The target is a bacterial glyoxalase/bleomycin resistance protein/dioxygenase.

Target sequence: MKRFHIALAVANLDESIGDYSRRLGQSPSAVVPGQYAMWRTDLLNFSINEKPEKAGQLRHIGFEDDAAEGYSSSFDVNGLEWELFSAAEQDARIVSTYGIPAPR

Starting nanobody, numbered sequentially along the chain: QVQLQESGGGLVQAGGSLKLSCTASGLTLKNYLMGWFRQIARKKREFVASISPTGDIANYLDSVKGRFIISRDDAKNTLYLQMNSLKPEDTAVYYCAADDGGIWSNSPSDYDYWGQGTQVTVSS

Predicted complex (target, then binder):
Amino acid sequence: MKRFHIALAVANLDESIGDYSRRLGQSPSAVVPGQYAMWRTDLLNFSINEKPEKAGQLRHIGFEDDAAEGYSSSFDVNGLEWELFSAAEQDARIVSTYGIPAPR
Amino acid sequence: QVQLQESGGGLVQAGGSLKLSCTASGLTLKNYLMGWFRQIARKKREFVASISPTGDIANYLDSVKGRFIISRDDAKNTLYLQMNSLKPEDTAVYYCAADDGGIWSNSPSDYDYWGQGTQVTVSS
Repeated sequence: MKRFHIALAVANLDESIGDYSRRLGQSPSAVVPGQYAMWRTDLLNFSINEKPEKAGQLRHIGFEDDAAEGYSSSFDVNGLEWELFSAAEQDARIVSTYGIPAPR
Repeated sequence: QVQLQESGGGLVQAGGSLKLSCTASGLTLKNYLMGWFRQIARKKREFVASISPTGDIANYLDSVKGRFIISRDDAKNTLYLQMNSLKPEDTAVYYCAADDGGIWSNSPSDYDYWGQGTQVTVSS
């Protein structure tokens, strides 16, 4: 399974969760209050971080891919970062960054 | 006032080692994604390594994997970069940086605080 990944900075997390959940037709797959949210749809891995001074800024894009081994990224000719990671790797990094307990 | 200060740079022969330090004031390292970047003259800053706030996960530029080790000592509020098997292409100004609340980025634009840099020169 392969999803296109988009990461965006937003001004207000709660307002953005409301707006993007309506646009994407589902609630987030992960939420870290006041900091981060991510949706996994059939085709998208869409994530947002609350950083008011950078609101609207594209942080990076890439692919979530079940076949990925670990995490990698590279920069395209325009300087945009492209990431490659599995859903399991992303989940582990969310736990490691935000200190949330692993799922039981 | 947040301040990041690098140290430990210098001149070293190819194959040698250096250990860089970055001491923080005005922020508590354990709350931040920390990274090392480097800048070769007239080029953009290049990602070198990053370490999660918990210390469990580190990322590396492919060309430094297996040679460089990022670590943190939260009691000393200090970030480290152990650089082994140095090559002339590792010559650069090395910067430490902190990202408030982000989930990994190798992009300099995602980091909020920056040090002044320390020069590393690797001779043939």

Nothing here was measured: all structures and all effects on binding are computed predictions.

The first trial, N59H, made predicted affinity much lower than that of the starting design, which remained the baseline. Asn59, in CDR2 of the nanobody, had rested against the target's Tyr71 and formed a hydrogen bond with its Arg93. The histidine variant could not be placed on the target with confidence, so its contacts are unknown. A bulkier, more rigid ring may be unable to reproduce the geometry of the asparagine amide.

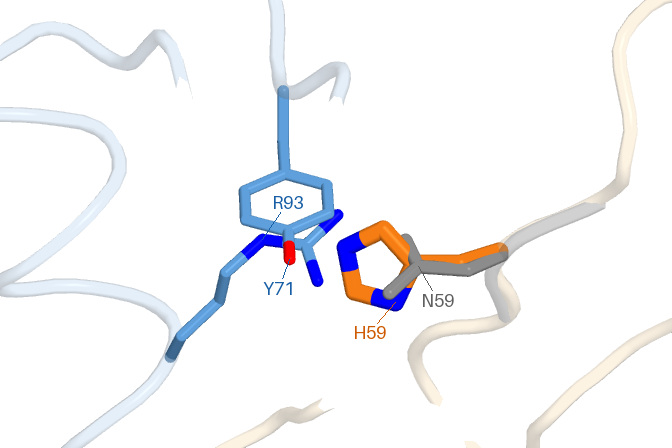
N59H near the target's Tyr71 and Arg93, with the variant laid onto the earlier design's pose, the old side chain in gray, the new one in orange and target residues in blue. Dashes in these pictures mark polar contacts in a single prediction; the text goes by what most predictions agree on, which may be fewer bonds.

In trial 2, D110F increased predicted affinity and became the baseline. Asp110, in CDR3, had formed a salt bridge with the target's Arg59 and a backbone hydrogen bond with Lys51, but it also lay near the like charge of Glu81. Phenylalanine gave up these interactions to lie against the target's Lys54 and Arg59. Lysine and arginine carry their charges on long hydrocarbon stems that can support an aromatic ring, and this, with relief of the repulsion, probably outweighed the lost salt bridge. The nanobody's Ile103 and Trp104 also exchanged some of their contacts.

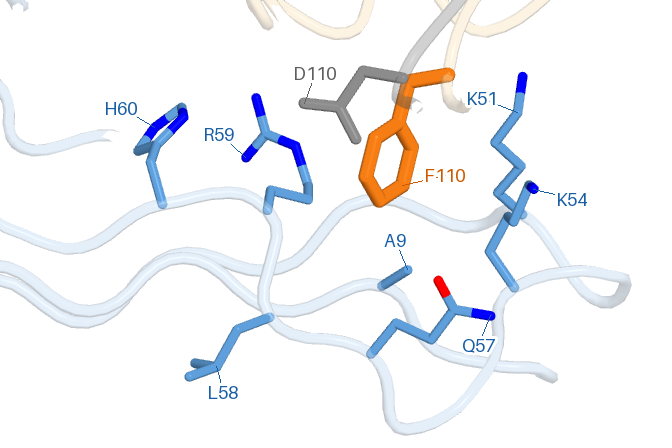
D110F among target residues including Lys51, Lys54 and Arg59.

Trial 3 combined S52Y + D99F, and predicted binding was reduced. Ser52 in CDR2 had been hydrogen-bonded to Ser96 on a target helix, whereas tyrosine reached to Arg93 instead. Its neighbors Pro53 and Ile57 lost contacts with the same helix, suggesting that the large ring displaced the loop. In CDR3, Phe99 still touched the target's Lys51 but could not keep the aspartate's salt bridge. Either mutation could have been responsible, and neither was kept.

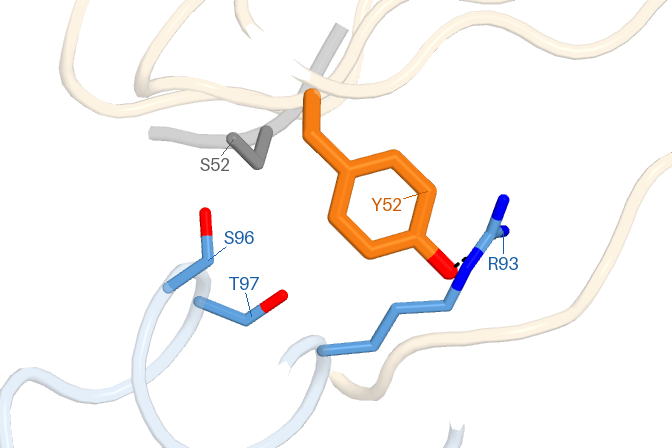
S52Y beside the target's Arg93, Ser96 and Thr97.

With S52D + T54A in trial 4, predicted affinity was again lower than that of the baseline. Asp52 retained a hydrogen bond to the target's Ser96, though without the serine's close fit. Thr54 had made hydrogen bonds to both the side chain and the backbone of Ser96, while alanine only grazed it. The pair thus thinned a compact polar network, a plausible cause that cannot be assigned to one mutation.

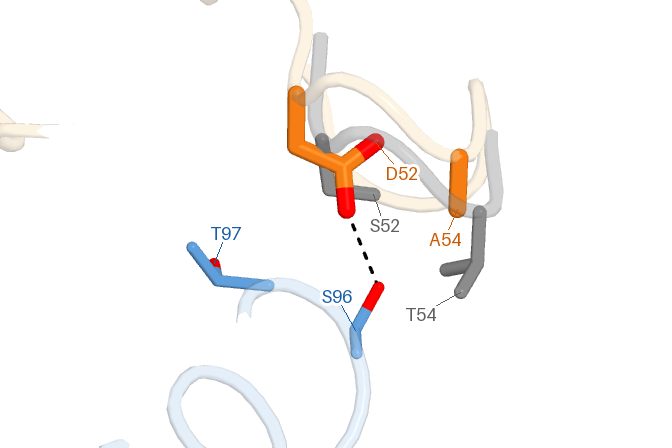
S52D + T54A opposite the target's Ser96 and Thr97.

N106R, in trial 5, left predicted binding essentially unchanged and was not adopted. Asn106 in CDR3 lay on the target's strands, contacting Phe75 and forming hydrogen bonds with Ser73 and Glu81. Arginine preserved most of this, including a backbone hydrogen bond to Glu81, but lost the side-chain bond to that residue. No salt bridge appeared: placing opposite charges near each other does not ensure that they pair.

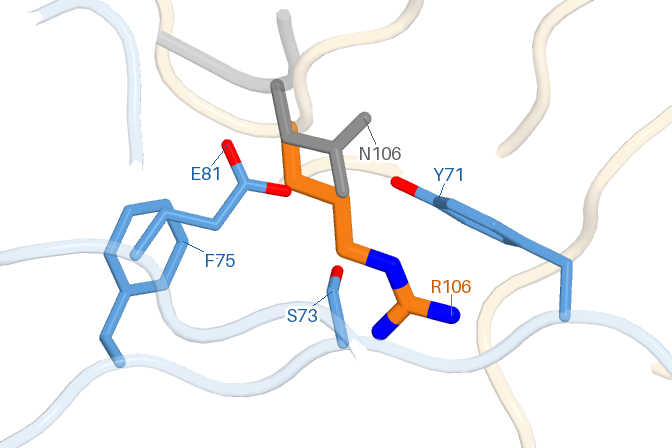
N106R with the target's Tyr71, Ser73, Phe75 and Glu81.

Trial 6 introduced W104E, which was computed to be unfavorable. The CDR3 tryptophan had leaned on the target's Thr97 and formed a hydrogen bond with it, while its backbone bonded to Arg59 and His60. Glutamate lost Thr97 and His60, gaining contact with Tyr71 and a salt bridge with Arg93 at the price of approaching Glu83. The new ion pair apparently did not compensate for the missing indole and the neighboring negative charge, so tryptophan stayed.

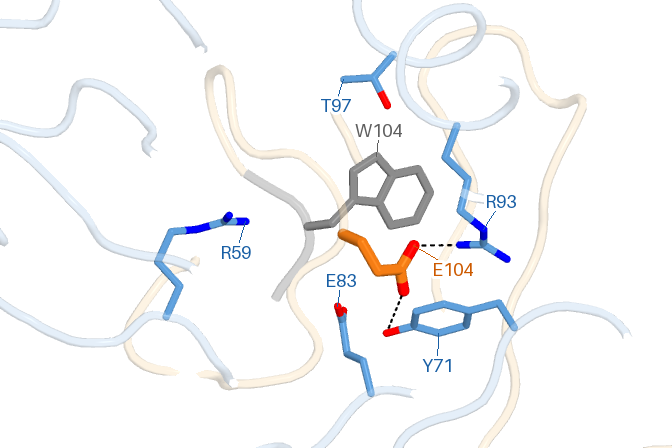
W104E among the target's Arg59, Tyr71, Glu83, Arg93 and Thr97.

Predicted affinity hardly moved with A58S in trial 7. Ala58 in CDR2 had only brushed the target's Arg93, and serine made no lasting contact with the target. An added hydroxyl without a partner had little to offer, and the baseline was retained.

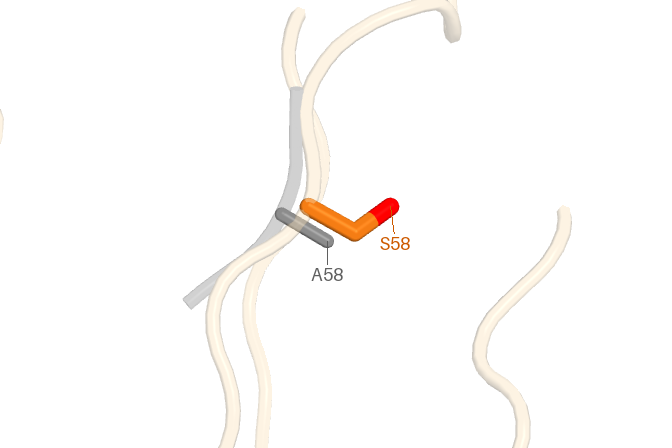
A58S, with no target residue close enough to be drawn.

In trial 8, A58W + W104D lowered predicted affinity sharply and was discarded. No reliable binding arrangement emerged. The aspartate removed the indole that had engaged the target's Thr97, echoing the cost of glutamate at position 104. However, the pair also put a very large side chain in place of a small one in CDR2, and the share of each is unknown.

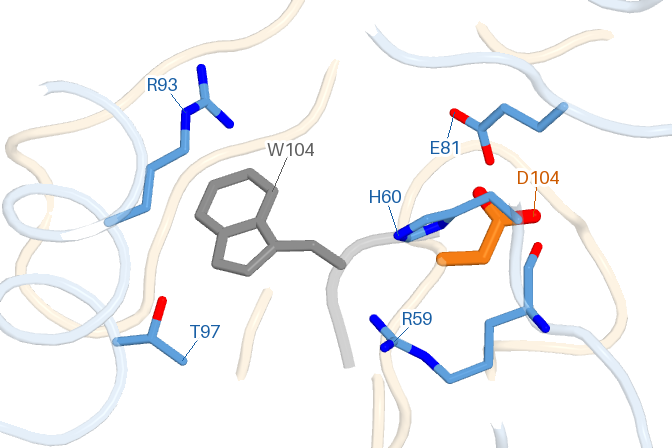
W104D, laid onto the earlier design's pose, near the target's Arg59, His60, Glu81, Arg93 and Thr97.

Trial 9 made the conservative mutation I57V, and predicted affinity decreased. Ile57 in CDR2 had spanned Ala92, Arg93 and Ser96 along the target helix. Valine, shorter by one carbon, reached only Arg93. Hydrophobic character alone was evidently insufficient, and isoleucine was kept, its extra reach being the likely advantage.

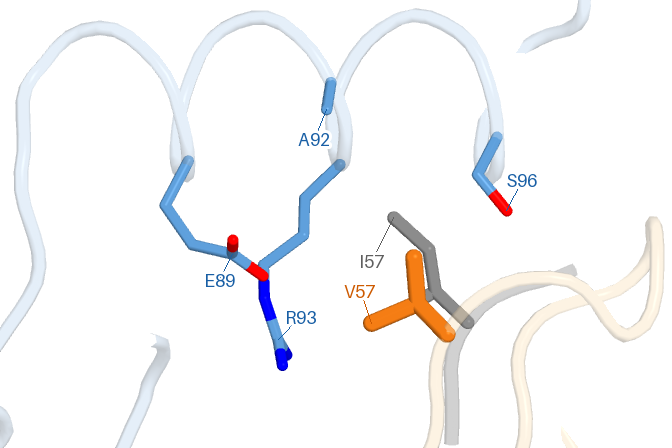
I57V facing the target's Glu89, Ala92, Arg93 and Ser96.

F110W, in trial 10, improved predicted binding and was carried forward as the new baseline. Phenylalanine had touched the target's Lys54 and Arg59. Tryptophan kept those contacts and extended to Ala9, Lys51 and Gln57, covering a site formed by strand and loop residues. A broader ring buries more surface and is well suited to cationic neighbors, which probably explains the gain, even though the nanobody's Asn106 lost its side-chain hydrogen bond to Glu81.

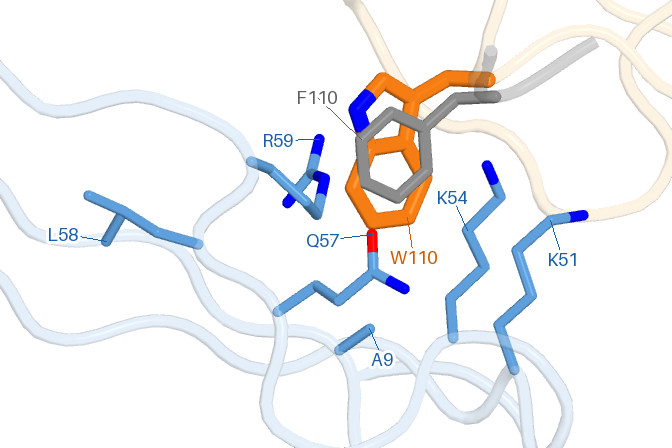
F110W surrounded by the target's Ala9, Lys51, Lys54, Gln57, Leu58 and Arg59.

For I57E in trial 11, predicted affinity was lower, and the baseline stood. Glutamate formed a salt bridge with the target's Arg93 and still touched Ser96, but it lost Ala92 and came near the negative charge of Glu89. The nanobody's adjacent Asp56 also lost a hydrogen bond to Ser96. Both valine and glutamate had given up Ala92, suggesting that coverage of the helix mattered more here than charge pairing.

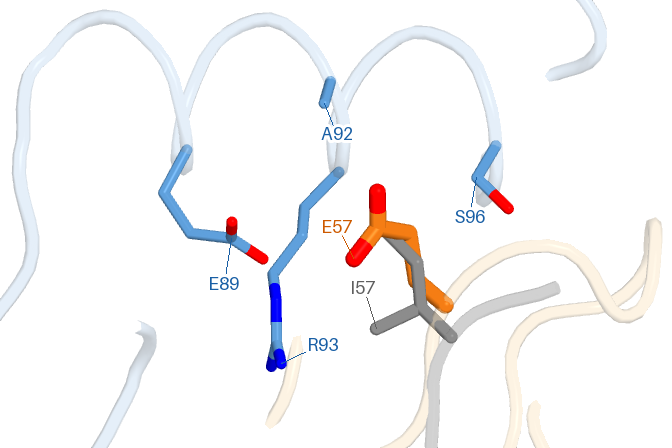
I57E alongside the target's Glu89, Ala92, Arg93 and Ser96.

Trial 12 tested S52Y alone, and predicted binding was greatly reduced. Tyrosine touched the target's Arg93 and Ser96, but its hydrogen bond again went to Arg93 in place of Ser96. The nanobody's Trp104 lost its bond to Thr97, and new backbone hydrogen bonds elsewhere did not rescue the variant. The tyrosine was therefore unfavorable in the model without D99F, probably because it was too large to sit so close to the helix, and it was rejected.

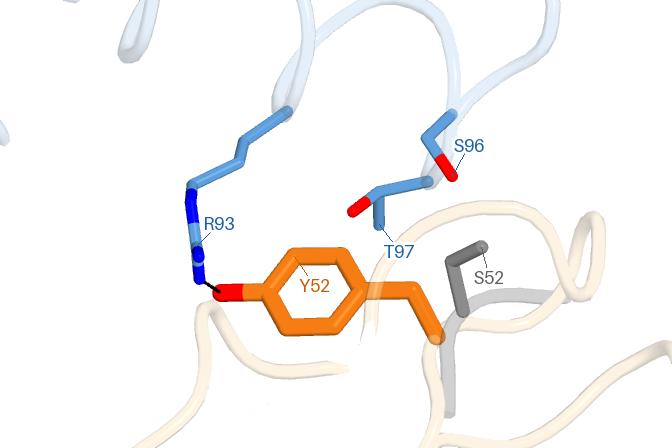
S52Y with the target's Arg93, Ser96 and Thr97.

A large decrease in predicted affinity followed P53A in trial 13, so proline was retained. Pro53 in CDR2 had fitted against the target's Thr97, whereas alanine made only glancing contact with Ser96 and Thr97. The nanobody's Asp56 lost its hydrogen bond to Ser96, and Ile103 moved off Asn49 and Lys51. Proline restricts the backbone as well as providing a nonpolar surface, so it may have held the loop in a shape that suited the helix.

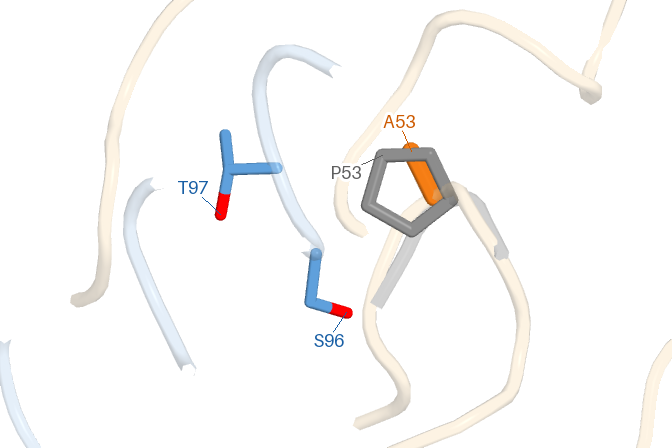
P53A next to the target's Ser96 and Thr97.

Trial 14 turned to CDR1 with N31V, which was computed to be about neutral. Neither asparagine nor valine engaged the target persistently, consistent with a position outside the interface. A salt bridge appeared between the nanobody's Asp99 and the target's Lys51 without evident benefit, and the mutation was not kept.

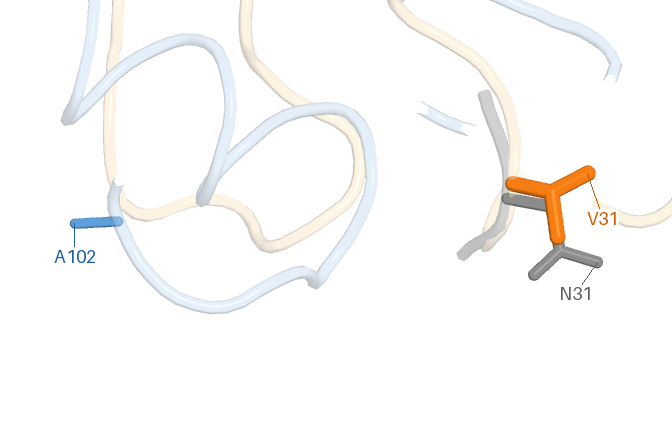
N31V with the target's Ala102.

In trial 15, the CDR3 pair G102Q + S107K reduced predicted binding and was set aside. Gln102 preserved the glycine's backbone hydrogen bond to the target's Tyr98 and added contact with Thr97. Lys107 touched the target's Phe75, as serine had. These contacts do not explain the loss. Replacing glycine may have strained the loop, but the lysine's contribution cannot be separated.

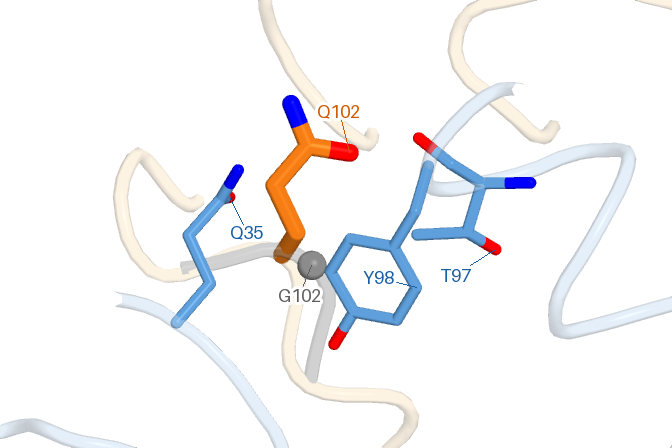
G102Q near the target's Gln35, Thr97 and Tyr98.

S52I, in trial 16, was computed to be strongly unfavorable, leaving the baseline in place. Isoleucine pressed against the target's Ser96 and Thr97 but had no hydroxyl with which to form a hydrogen bond. The nanobody's Thr54 also lost its bond to Ser96, and Ile57 lost contact with Ala92. Taken with the tyrosine and aspartate variants, this suggested that position 52 needed a side chain that was at once small, neutral and polar.

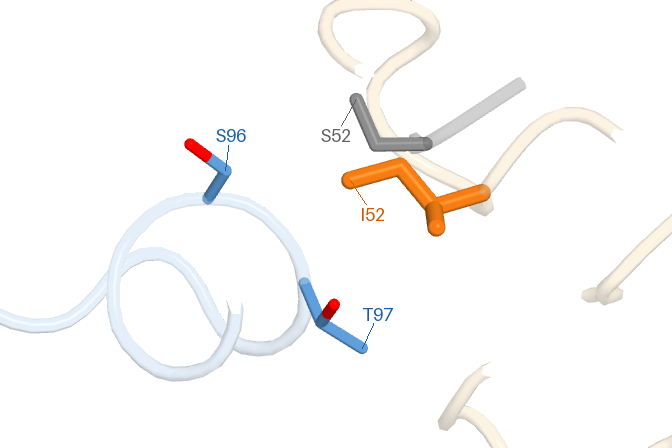
S52I against the target's Ser96 and Thr97.

Trial 17 paired D100L + N106L in CDR3. Predicted affinity was higher, and both mutations entered the baseline. Asp100 had no stable target contact, and Leu100 only skimmed Gln35. Leu106 surrendered the asparagine's hydrogen bond to the target's Ser73 but lay across Ser73, Ser74, Phe75 and Glu81, keeping the backbone bond to Glu81. Broader nonpolar contact is a plausible source of the gain, and fits the earlier finding that asparagine was replaceable. Removing the charge at position 100 may also have helped, as neither leucine was tested alone.

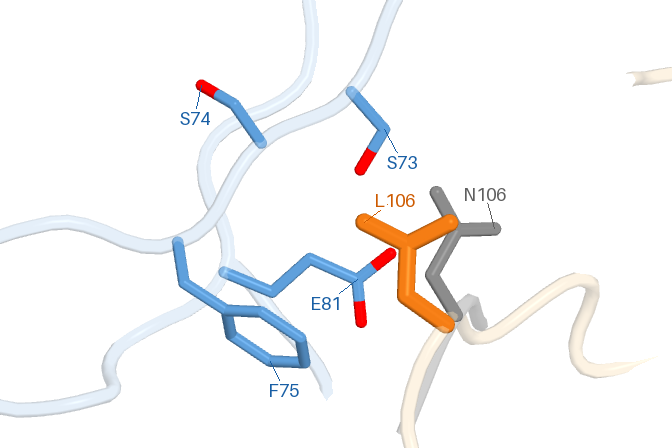
N106L over the target's Ser73, Ser74, Phe75 and Glu81.

With G102E in trial 18, predicted affinity decreased markedly, and glycine was kept. Glutamate touched the target's Asn49 but lost the backbone hydrogen bond to Tyr98, while the nanobody's neighboring Ile103 lost its own contact with Asn49. Both variants with a side chain at position 102 had now fared worse, which suggests that CDR3 relied on the compactness or backbone freedom of glycine.

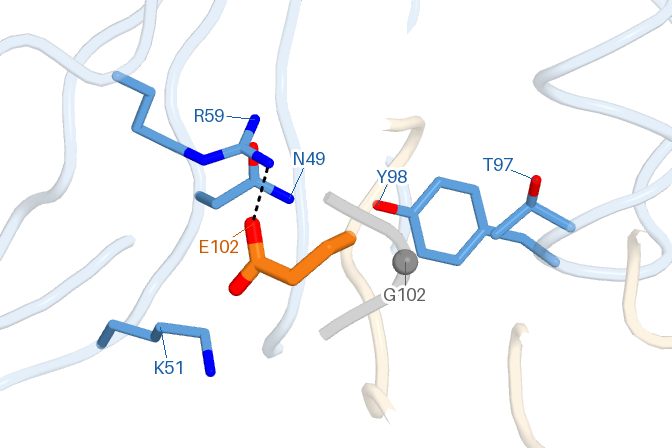
G102E among the target's Asn49, Lys51, Arg59, Thr97 and Tyr98.

In trial 19, W110E made predicted affinity far lower and was not adopted. With the indole removed from its site among the target's Ala9, Lys51, Lys54, Gln57 and Arg59, the complex could no longer be modelled confidently. An acid might seem the natural partner for these basic residues, yet the aspartate, phenylalanine, tryptophan and glutamate variants together pointed to aromatic surface as the better match.

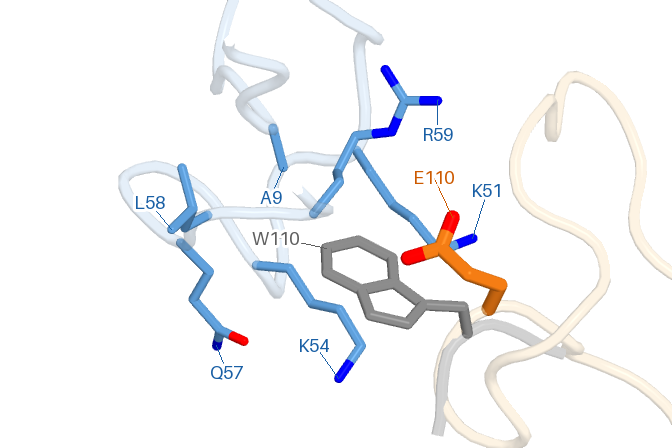
W110E, laid onto the earlier design's pose, near target residues including Lys51, Lys54 and Arg59.

The best design was that of trial 17, which differed from the start by D100L + N106L + D110W. Its predicted affinity was much higher than that of the starting nanobody, and its interface was modelled with confidence.

Final sequence: QVQLQESGGGLVQAGGSLKLSCTASGLTLKNYLMGWFRQIARKKREFVASISPTGDIANYLDSVKGRFIISRDDAKNTLYLQMNSLKPEDTAVYYCAADLGGIWSLSPSWYDYWGQGTQVTVSS

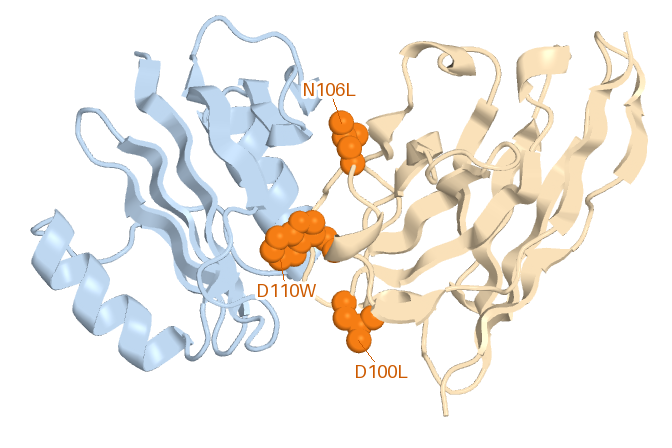
The final complex, with the target in pale blue, the nanobody in pale orange and side chains that differ from the start as orange spheres.

Against this target, the predictions favor a CDR2 closely fitted to the helix bearing Ala92, Arg93, Ser96 and Thr97. On the nanobody, that means a small hydroxyl at position 52, proline at 53 and isoleucine at 57 to span the helix. Asn59 is best kept for its contacts with the target's Tyr71 and Arg93, as is probably Thr54 for its hydrogen bond to Ser96.

In CDR3, the predictions favor a large aromatic side chain at position 110, ideally tryptophan, against the target's Lys51, Lys54 and Arg59. They also favor glycine at 102, whose backbone meets Tyr98, and tryptophan at 104 beside Thr97. Leucine at 106 suits the strand surface around the target's Phe75, although its benefit was seen only together with Leu100. The mutations tried singly at nanobody positions 31 and 58 made little difference. The changes to avoid are those that crowd position 52, trim positions 53 or 57, add a side chain at 102, or trade a well-fitted hydrophobic group at 57, 104 or 110 for an acid, even where a basic target residue seems to offer a salt bridge.